The target is a WGR domain-containing protein from Thiotrichaceae, and the sequence used here may be just one domain of it. The binder is an antibody Fv, directed at a site made of strands and loops.

Target sequence: MIKIWINKKTRRHYTAHFQEDLLGDLILVQSWGSLDSGVGRIQKRLMQNKREGFLAVEAISRTRKKHKYTLINKEAKSGQ

Starting Fv: VH: EVQLVESGGGLVQPGGSLRLSCAASGFTLKPFDIHWVRQAPGKGLEWVAVVLPRFDITNYADSVKGRFTISADTSKNTAYLQMNSLRAEDTAVYYCSRIGRSTPGAFAYWGQGTLVTVSS VL: DIQMTQSPSSLSASVGDRVTITCRASQDISDDLAWYQQKPGKAPKLLIYSADSLQSGVPSRFSGSRSGTDFTLTISSLQPEDFATYYCQQSYDPYFPTTFGQGTKVEIK

Backbone model:
Amino acid sequence: MIKIWINKKTRRHYTAHFQEDLLGDLILVQSWGSLDSGVGRIQKRLMQNKREGFLAVEAISRTRKKHKYTLINKEAKSGQ
Amino acid sequence: EVQLVESGGGLVQPGGSLRLSCAASGFTLKPFDIHWVRQAPGKGLEWVAVVLPRFDITNYADSVKGRFTISADTSKNTAYLQMNSLRAEDTAVYYCSRIGRSTPGAFAYWGQGTLVTVSS
Amino acid sequence: DIQMTQSPSSLSASVGDRVTITCRASQDISDDLAWYQQKPGKAPKLLIYSADSLQSGVPSRFSGSRSGTDFTLTISSLQPEDFATYYCQQSYDPYFPTTFGQGTKVEIK
Repeated sequence: MIKIWINKKTRRHYTAHFQEDLLGDLILVQSWGSLDSGVGRIQKRLMQNKREGFLAVEAISRTRKKHKYTLINKEAKSGQ
Repeated sequence: EVQLVESGGGLVQPGGSLRLSCAASGFTLKPFDIHWVRQAPGKGLEWVAVVLPRFDITNYADSVKGRFTISADTSKNTAYLQMNSLRAEDTAVYYCSRIGRSTPGAFAYWGQGTLVTVSS
Repeated sequence: DIQMTQSPSSLSASVGDRVTITCRASQDISDDLAWYQQKPGKAPKLLIYSADSLQSGVPSRFSGSRSGTDFTLTISSLQPEDFATYYCQQSYDPYFPTTFGQGTKVEIK
């Protein structure tokens, strides 16, 4: 599952999703930047467990709302 | 200069299919959401669909969901609307549109439209 | 779904008149409302965005305002070229459904 937030006024994006590495560790992958550039920032954080991952995403969600971002899709759609 | 040019409209029987194209010039398509808006003869504007090519995100109006598919080919700088299972109520002029860089959520750029007629 | 109720459906006015068109949203939409002008056979033209911001190249006789969920387009002194149909549009929904009002036809008396 991927979450994508956009601030339409500033034209910035923010994304968050989880990966599982080869050891089974939960990794929170975050990325952000301008919609108008091809290159953004990526940050990966190791989560201790699923609960920490959930709380991290909820904190991101609150911060994105505070900064006027809109969640545009709770899941990425195959847009065919 | 930003331009959007629709093509692919025409006469089609109910149950038929058409593919509309929206050729973009004067800007790179990938970072912008592209919308389709339609207008039945003598009627108001109805939003149809959106694609945001950068994230391959799409959404549809309930009236077309399951029948229409919006897509983008960033290498051709073109968006598409595949329309299947067409009905008489789909008869309309179809516009593609883009928000302005400084006008969030508002369509600053419109094509001239392409007419789709669904008639027996 | 967010409903946009636009009124009146039509009006007749003379050149020089002050014209007021309203849209009411069925819920709070913040300032995420735009106004468009459409002439027969033409694509819509953006007039006002973000409730009260004038689009570049639009004459200053056009203005927008908001009071809660009520939005108003005002033409301070109607000109012959303002004879058209006007639409409001909300863009509040985080999943990108957007809705238009049903339109207001402005006719010369």

On the target, the strands contribute Ile4, Ile6, Arg11, His13, Thr15 and Ser34, and the loops add Lys8, Lys9, Leu35 to Gly38, and Thr70 to Lys74. Numbering runs sequentially along each chain and follows no antibody scheme. Every structure and binding change here is a computational prediction, not an observation.

The first trial swaps heavy-chain Phe32 to Thr and Arg54 to Glu, and the binder is predicted to lose affinity relative to the start. Phe32 lies against target Arg11, while Arg54 hydrogen-bonds to target His13 and the backbone of Ser34, Leu35 and Ser37. The variant has no reliable pose, but Glu cannot donate hydrogen bonds as Arg does, and Thr offers less surface than Phe.

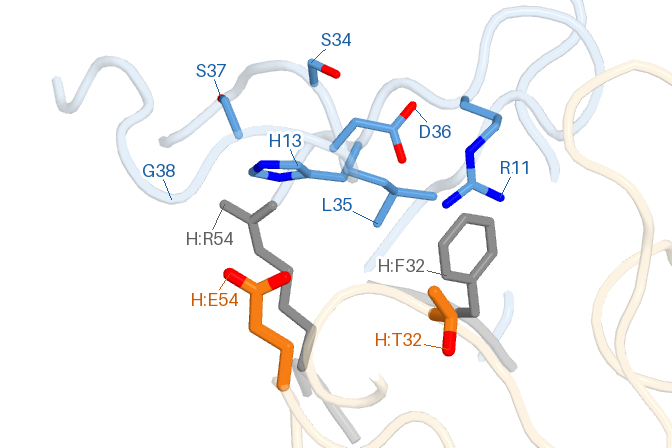
Heavy-chain Phe32 to Thr and Arg54 to Glu are overlaid on the earlier pose near target Arg11, His13 and Leu35, with old side chains gray, new ones orange and the target blue. Throughout, dashed lines are the polar contacts of just the one model drawn; only those that persist from model to model count as bonds in the text.

The next variant, heavy-chain Phe32 to Tyr with Asp56 to Ser, is expected to bind more weakly than the start. Tyr adds a hydroxyl to the ring beside target Arg11, and Ser removes a charge that grazes target Lys77 and Gly79. With the pose uncertain, either could be responsible.

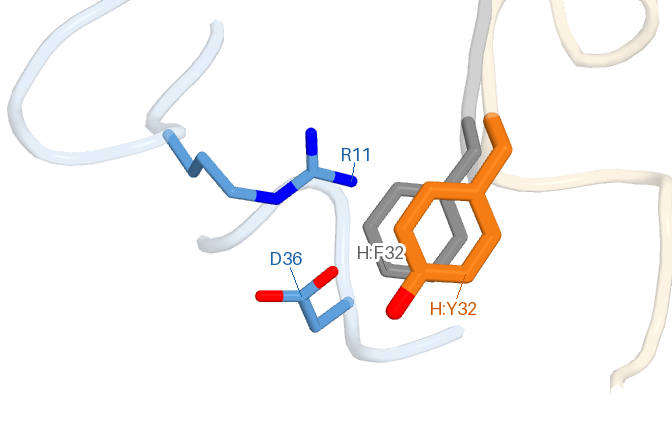
Heavy-chain Phe32 to Tyr is shown beside target Arg11 and Asp36.

Heavy-chain Pro104 to Leu with light-chain Tyr95 to Leu, set against the start, is a weaker predicted binder. The proline rests on target Lys8 and Lys9, and the tyrosine on target Ile72 and Lys74. The new contacts are unresolved, though leucine may fit poorly in place of either ring.

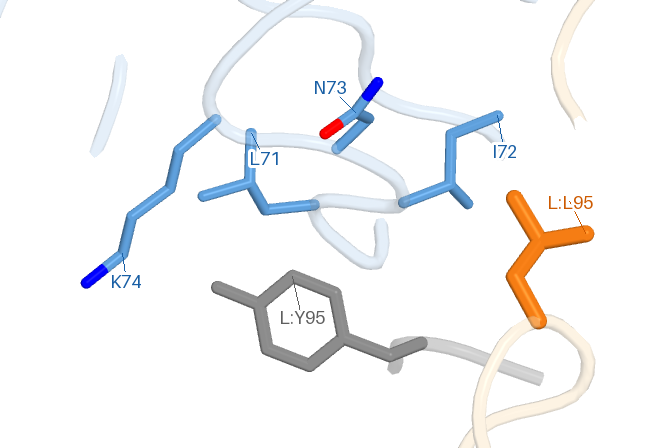
Light-chain Tyr95 to Leu is overlaid on the earlier pose by target Leu71 to Lys74.

With heavy-chain Arg54 to Lys and Ile57 to Asn, the modelled grip loosens compared with the start. Lys keeps the charge but lacks the branched donor group of Arg, and Asn puts an amide where Ile meets target Ile72 and Asn73. Both are plausible costs, although no dependable pose confirms them.

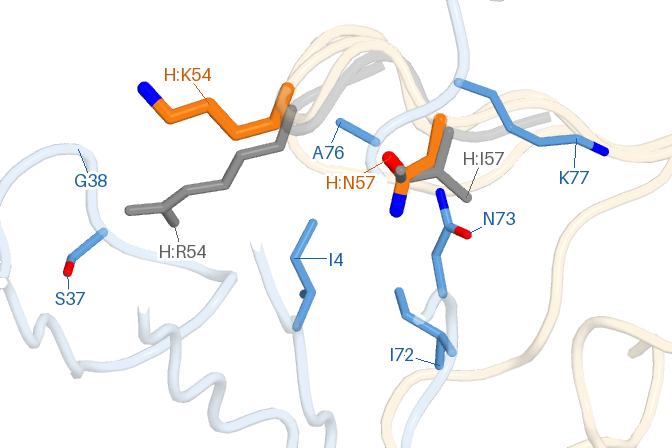
Heavy-chain Arg54 to Lys and Ile57 to Asn are overlaid on the earlier pose near target Ser37, Ile72 and Asn73.

Relative to the start, heavy-chain Asp56 to Asn and Ile57 to Val strengthen the predicted association. Position 56 gives up its glancing contacts, and Val keeps target Ile72 while releasing Asn73. These contacts do not explain the gain. Both swaps carry forward into the current lead.

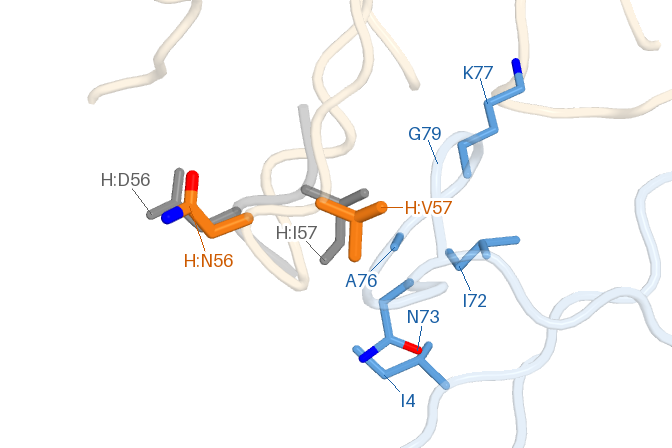
Heavy-chain Asp56 to Asn and Ile57 to Val appear with target Ile72, Asn73, Lys77 and Gly79.

Under heavy-chain Pro31 to Asn and light-chain Phe96 to Tyr, the computed interaction is about unaffected. Asn31 keeps the backbone hydrogen bond to target Arg11 and reaches Leu35 and Asp36. Tyr96 loses the contact that Phe makes with target Lys74, which now pairs with light-chain Asp93. Heavy-chain Arg54 loses its bonds to target His13 and Ser34, and heavy-chain Val57 leaves target Ile72. Gains and losses may cancel, and neither swap is kept.

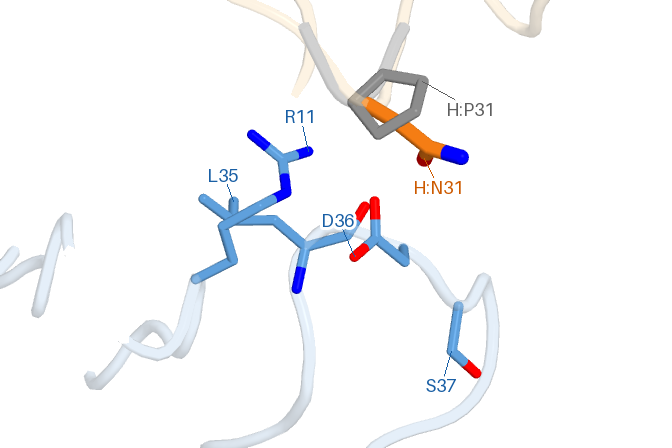
Heavy-chain Pro31 to Asn is shown with target Arg11, Leu35 and Asp36.

After heavy-chain Leu52 to Ile and Arg101 to Asn, the binder shows a large predicted loss of affinity against the current lead. Leu52 only brushes target Ile6 and Ile72, whereas Arg101 forms a salt bridge with target Asp36. Losing that bridge may outweigh any relief from repulsion by nearby target Arg11, but the variant cannot be placed reliably.

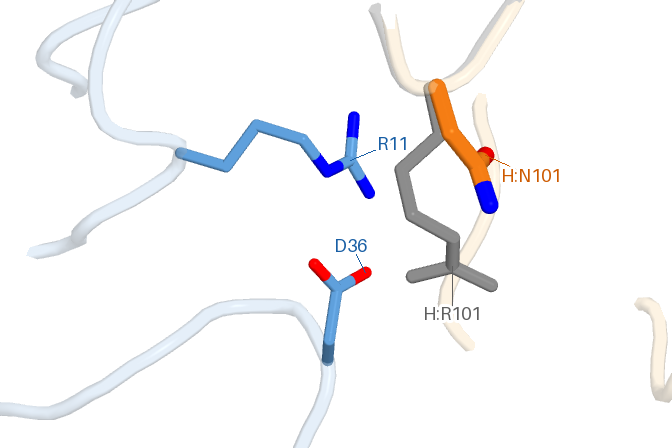
Heavy-chain Arg101 to Asn is overlaid on the earlier pose beside target Arg11 and Asp36.

The variant with light-chain Tyr92 to Lys and Phe96 to Tyr is expected to bind more strongly than the current lead. Position 92 bonds to target Lys8 through its backbone, before and after. Tyr96 now hydrogen-bonds to the backbone of target Leu71 and Lys74 and lies against Ile72 and Lys74. This may outweigh the contacts lost between heavy-chain Arg54 and target Leu35, and between light-chain Pro94 and target Thr70. Since the same Tyr finds no steady contact in its earlier pairing, its value seems to depend on context. Both swaps are kept.

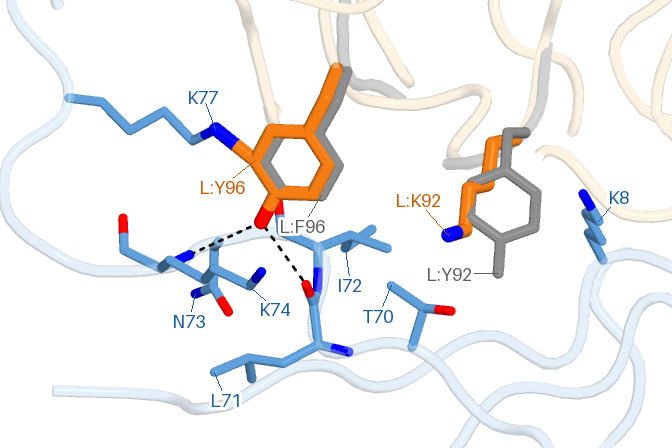
Light-chain Tyr92 to Lys and Phe96 to Tyr appear with target Lys8 and Thr70 to Lys74.

Heavy-chain Arg54 to Lys with light-chain Tyr95 to Lys is a far weaker predicted binder than the current lead. No clear pose emerges. The arginine's hydrogen bonds are again at risk, and a charge probably suits target Ile6 and Ile72 less well than the tyrosine ring that covers them.

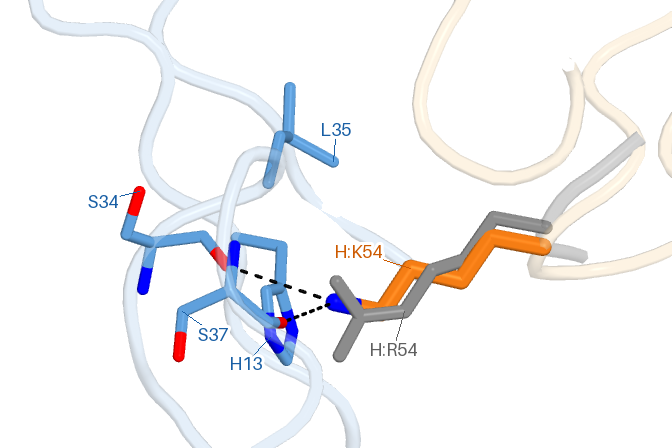
Heavy-chain Arg54 to Lys is shown with target His13, Ser34, Leu35 and Ser37.

With heavy-chain Phe55 to Tyr and light-chain Asp32 to Trp, the modelled grip loosens sharply. Phe55 sits on target Ile4, His13 and Thr15, where a hydroxyl may be hard to accommodate, and Trp cannot replace the salt bridge from Asp32 to target Lys8. The new geometry is uncertain.

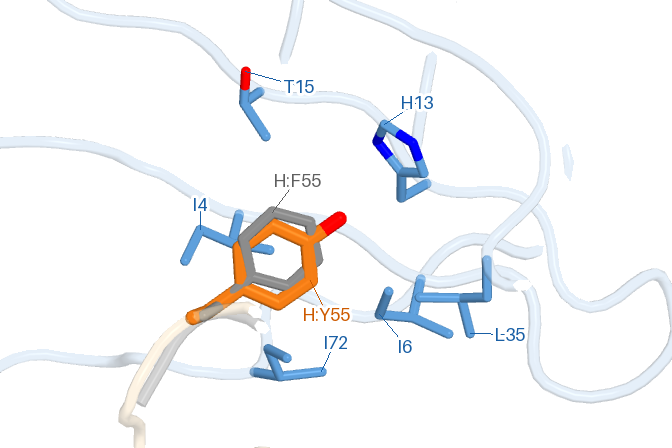
Heavy-chain Phe55 to Tyr is overlaid on the earlier pose among target Ile4, Ile6, His13 and Thr15.

Relative to the current lead, heavy-chain Thr58 to Glu and Arg101 to Ile greatly weaken the predicted association. Thr58 has no lasting target contact, so suspicion falls again on the lost bridge to target Asp36. Without a trustworthy pose, a cost from the added Glu remains possible.

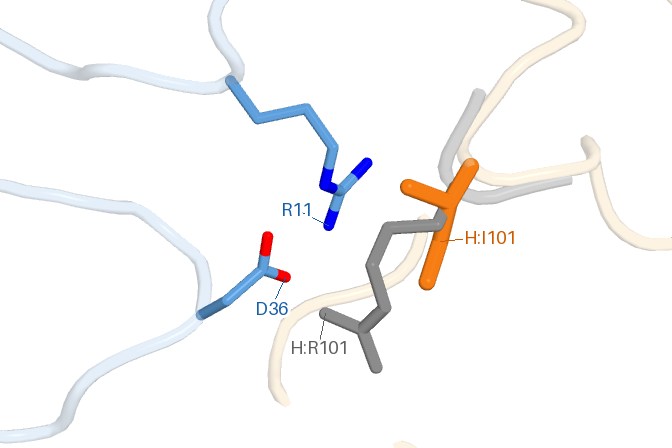
Heavy-chain Arg101 to Ile is shown beside target Arg11 and Asp36.

Under heavy-chain Ile99 to Glu and light-chain Tyr96 to Phe, the computed interaction is disfavoured. Ile99 hardly reaches target Arg11, whereas Glu99 forms a salt bridge to target Lys8, as does heavy-chain Asp33. That lysine, however, loses its bonds to light-chain Asp32, Ser91 and Lys92. Phe96 still touches target Lys74 but makes no hydrogen bonds. The new bridges apparently fail to repay these losses.

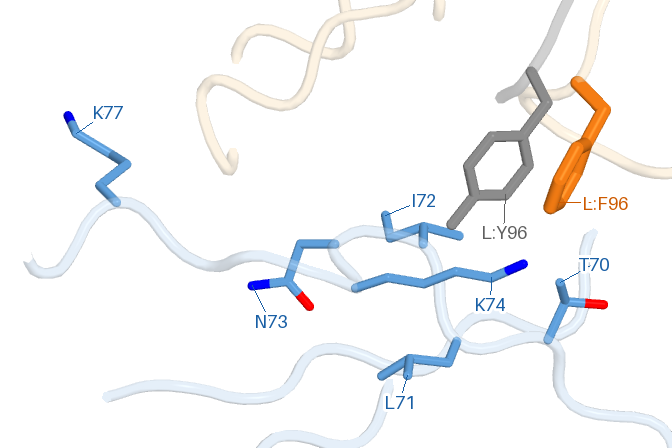
Light-chain Tyr96 to Phe is shown along target Thr70 to Lys74.

After heavy-chain Leu52 to Gly and light-chain Tyr95 to Ser, predicted affinity falls far below that of the current lead. Leu52 skims target Ile72, and Tyr95 covers target Ile6 and Ile72. The pose is unresolved, but such small replacements would probably leave this hydrophobic patch exposed.

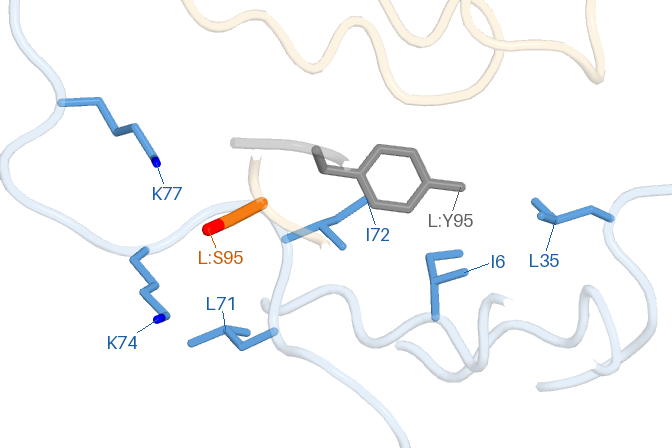
Light-chain Tyr95 to Ser is overlaid on the earlier pose near target Ile6, Ile72 and Lys74.

The variant with light-chain Lys92 to Gly and Tyr96 to Phe is expected to bind more weakly than the current lead. Gly92 keeps its backbone bond to target Lys8, but light-chain Ser91 loses its own. Phe96 rests on target Thr70 and Ile72 without hydrogen bonding. Both returns to Phe point to the hydroxyl, though neither isolates it.

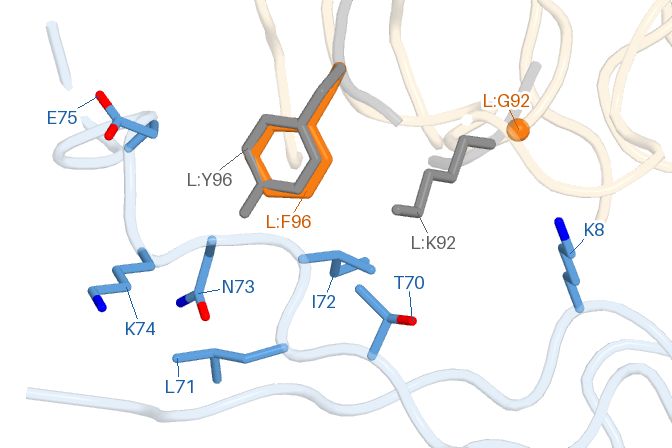
Light-chain Lys92 to Gly and Tyr96 to Phe appear with target Lys8, Thr70, Ile72 and Lys74.

Light-chain Asp93 to Asn with Pro97 to Gly, set against the current lead, is a far stronger predicted binder. Position 93 still only grazes target Thr70, and position 97 has no steady contact either way, so their own contacts do not explain it. Elsewhere, heavy-chain Phe55 trades target Thr15 for Ile6 and Leu35, and light-chain Tyr95 gains target Lys8. Perhaps the altered CDR-L3 loop lets the interface settle better. Both swaps are kept.

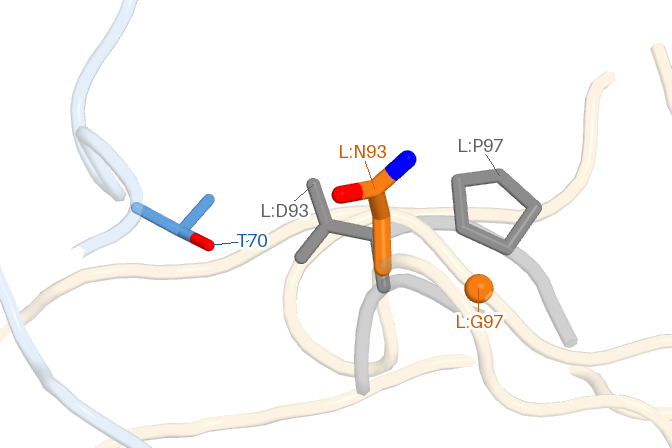
Light-chain Asp93 to Asn and Pro97 to Gly are shown with target Thr70.

This design is the best overall, with a confidently modelled interface and far stronger predicted binding than the start. It carries heavy-chain Asn56 and Val57 and light-chain Lys92, Asn93, Tyr96 and Gly97.

Final Fv: VH: EVQLVESGGGLVQPGGSLRLSCAASGFTLKPFDIHWVRQAPGKGLEWVAVVLPRFNVTNYADSVKGRFTISADTSKNTAYLQMNSLRAEDTAVYYCSRIGRSTPGAFAYWGQGTLVTVSS VL: DIQMTQSPSSLSASVGDRVTITCRASQDISDDLAWYQQKPGKAPKLLIYSADSLQSGVPSRFSGSRSGTDFTLTISSLQPEDFATYYCQQSKNPYYGTTFGQGTKVEIK

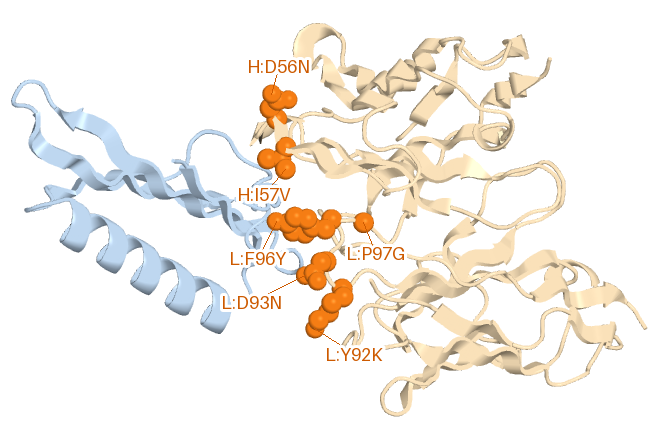
The final complex is shown with the target pale blue, the binder pale orange and the side chains that differ from the start as orange spheres.

For this target, the predictions favour aromatic rings on its hydrophobic surface: heavy-chain Phe55 over target Ile4, Ile6 and Leu35, and light-chain Tyr95 over target Ile6 and Ile72. They favour hydrogen bonds to its backbone, from heavy-chain Arg54 around target Ser34 to Ser37 and from light-chain Tyr96 along target Leu71 to Lys74. They also favour matched charges, with heavy-chain Arg101 on target Asp36 and light-chain Asp32 on target Lys8, which the CDR-L3 backbone helps to hold.

Designs that replace these residues, or the rings of heavy-chain Phe32 and Pro104, fare worse in the models, even with Lys for Arg or Phe for Tyr, though paired swaps leave individual blame uncertain. The predictions favour keeping those side chains and varying their lightly engaged neighbours, as with heavy-chain Asn56 and Val57 or light-chain Asn93 and Gly97.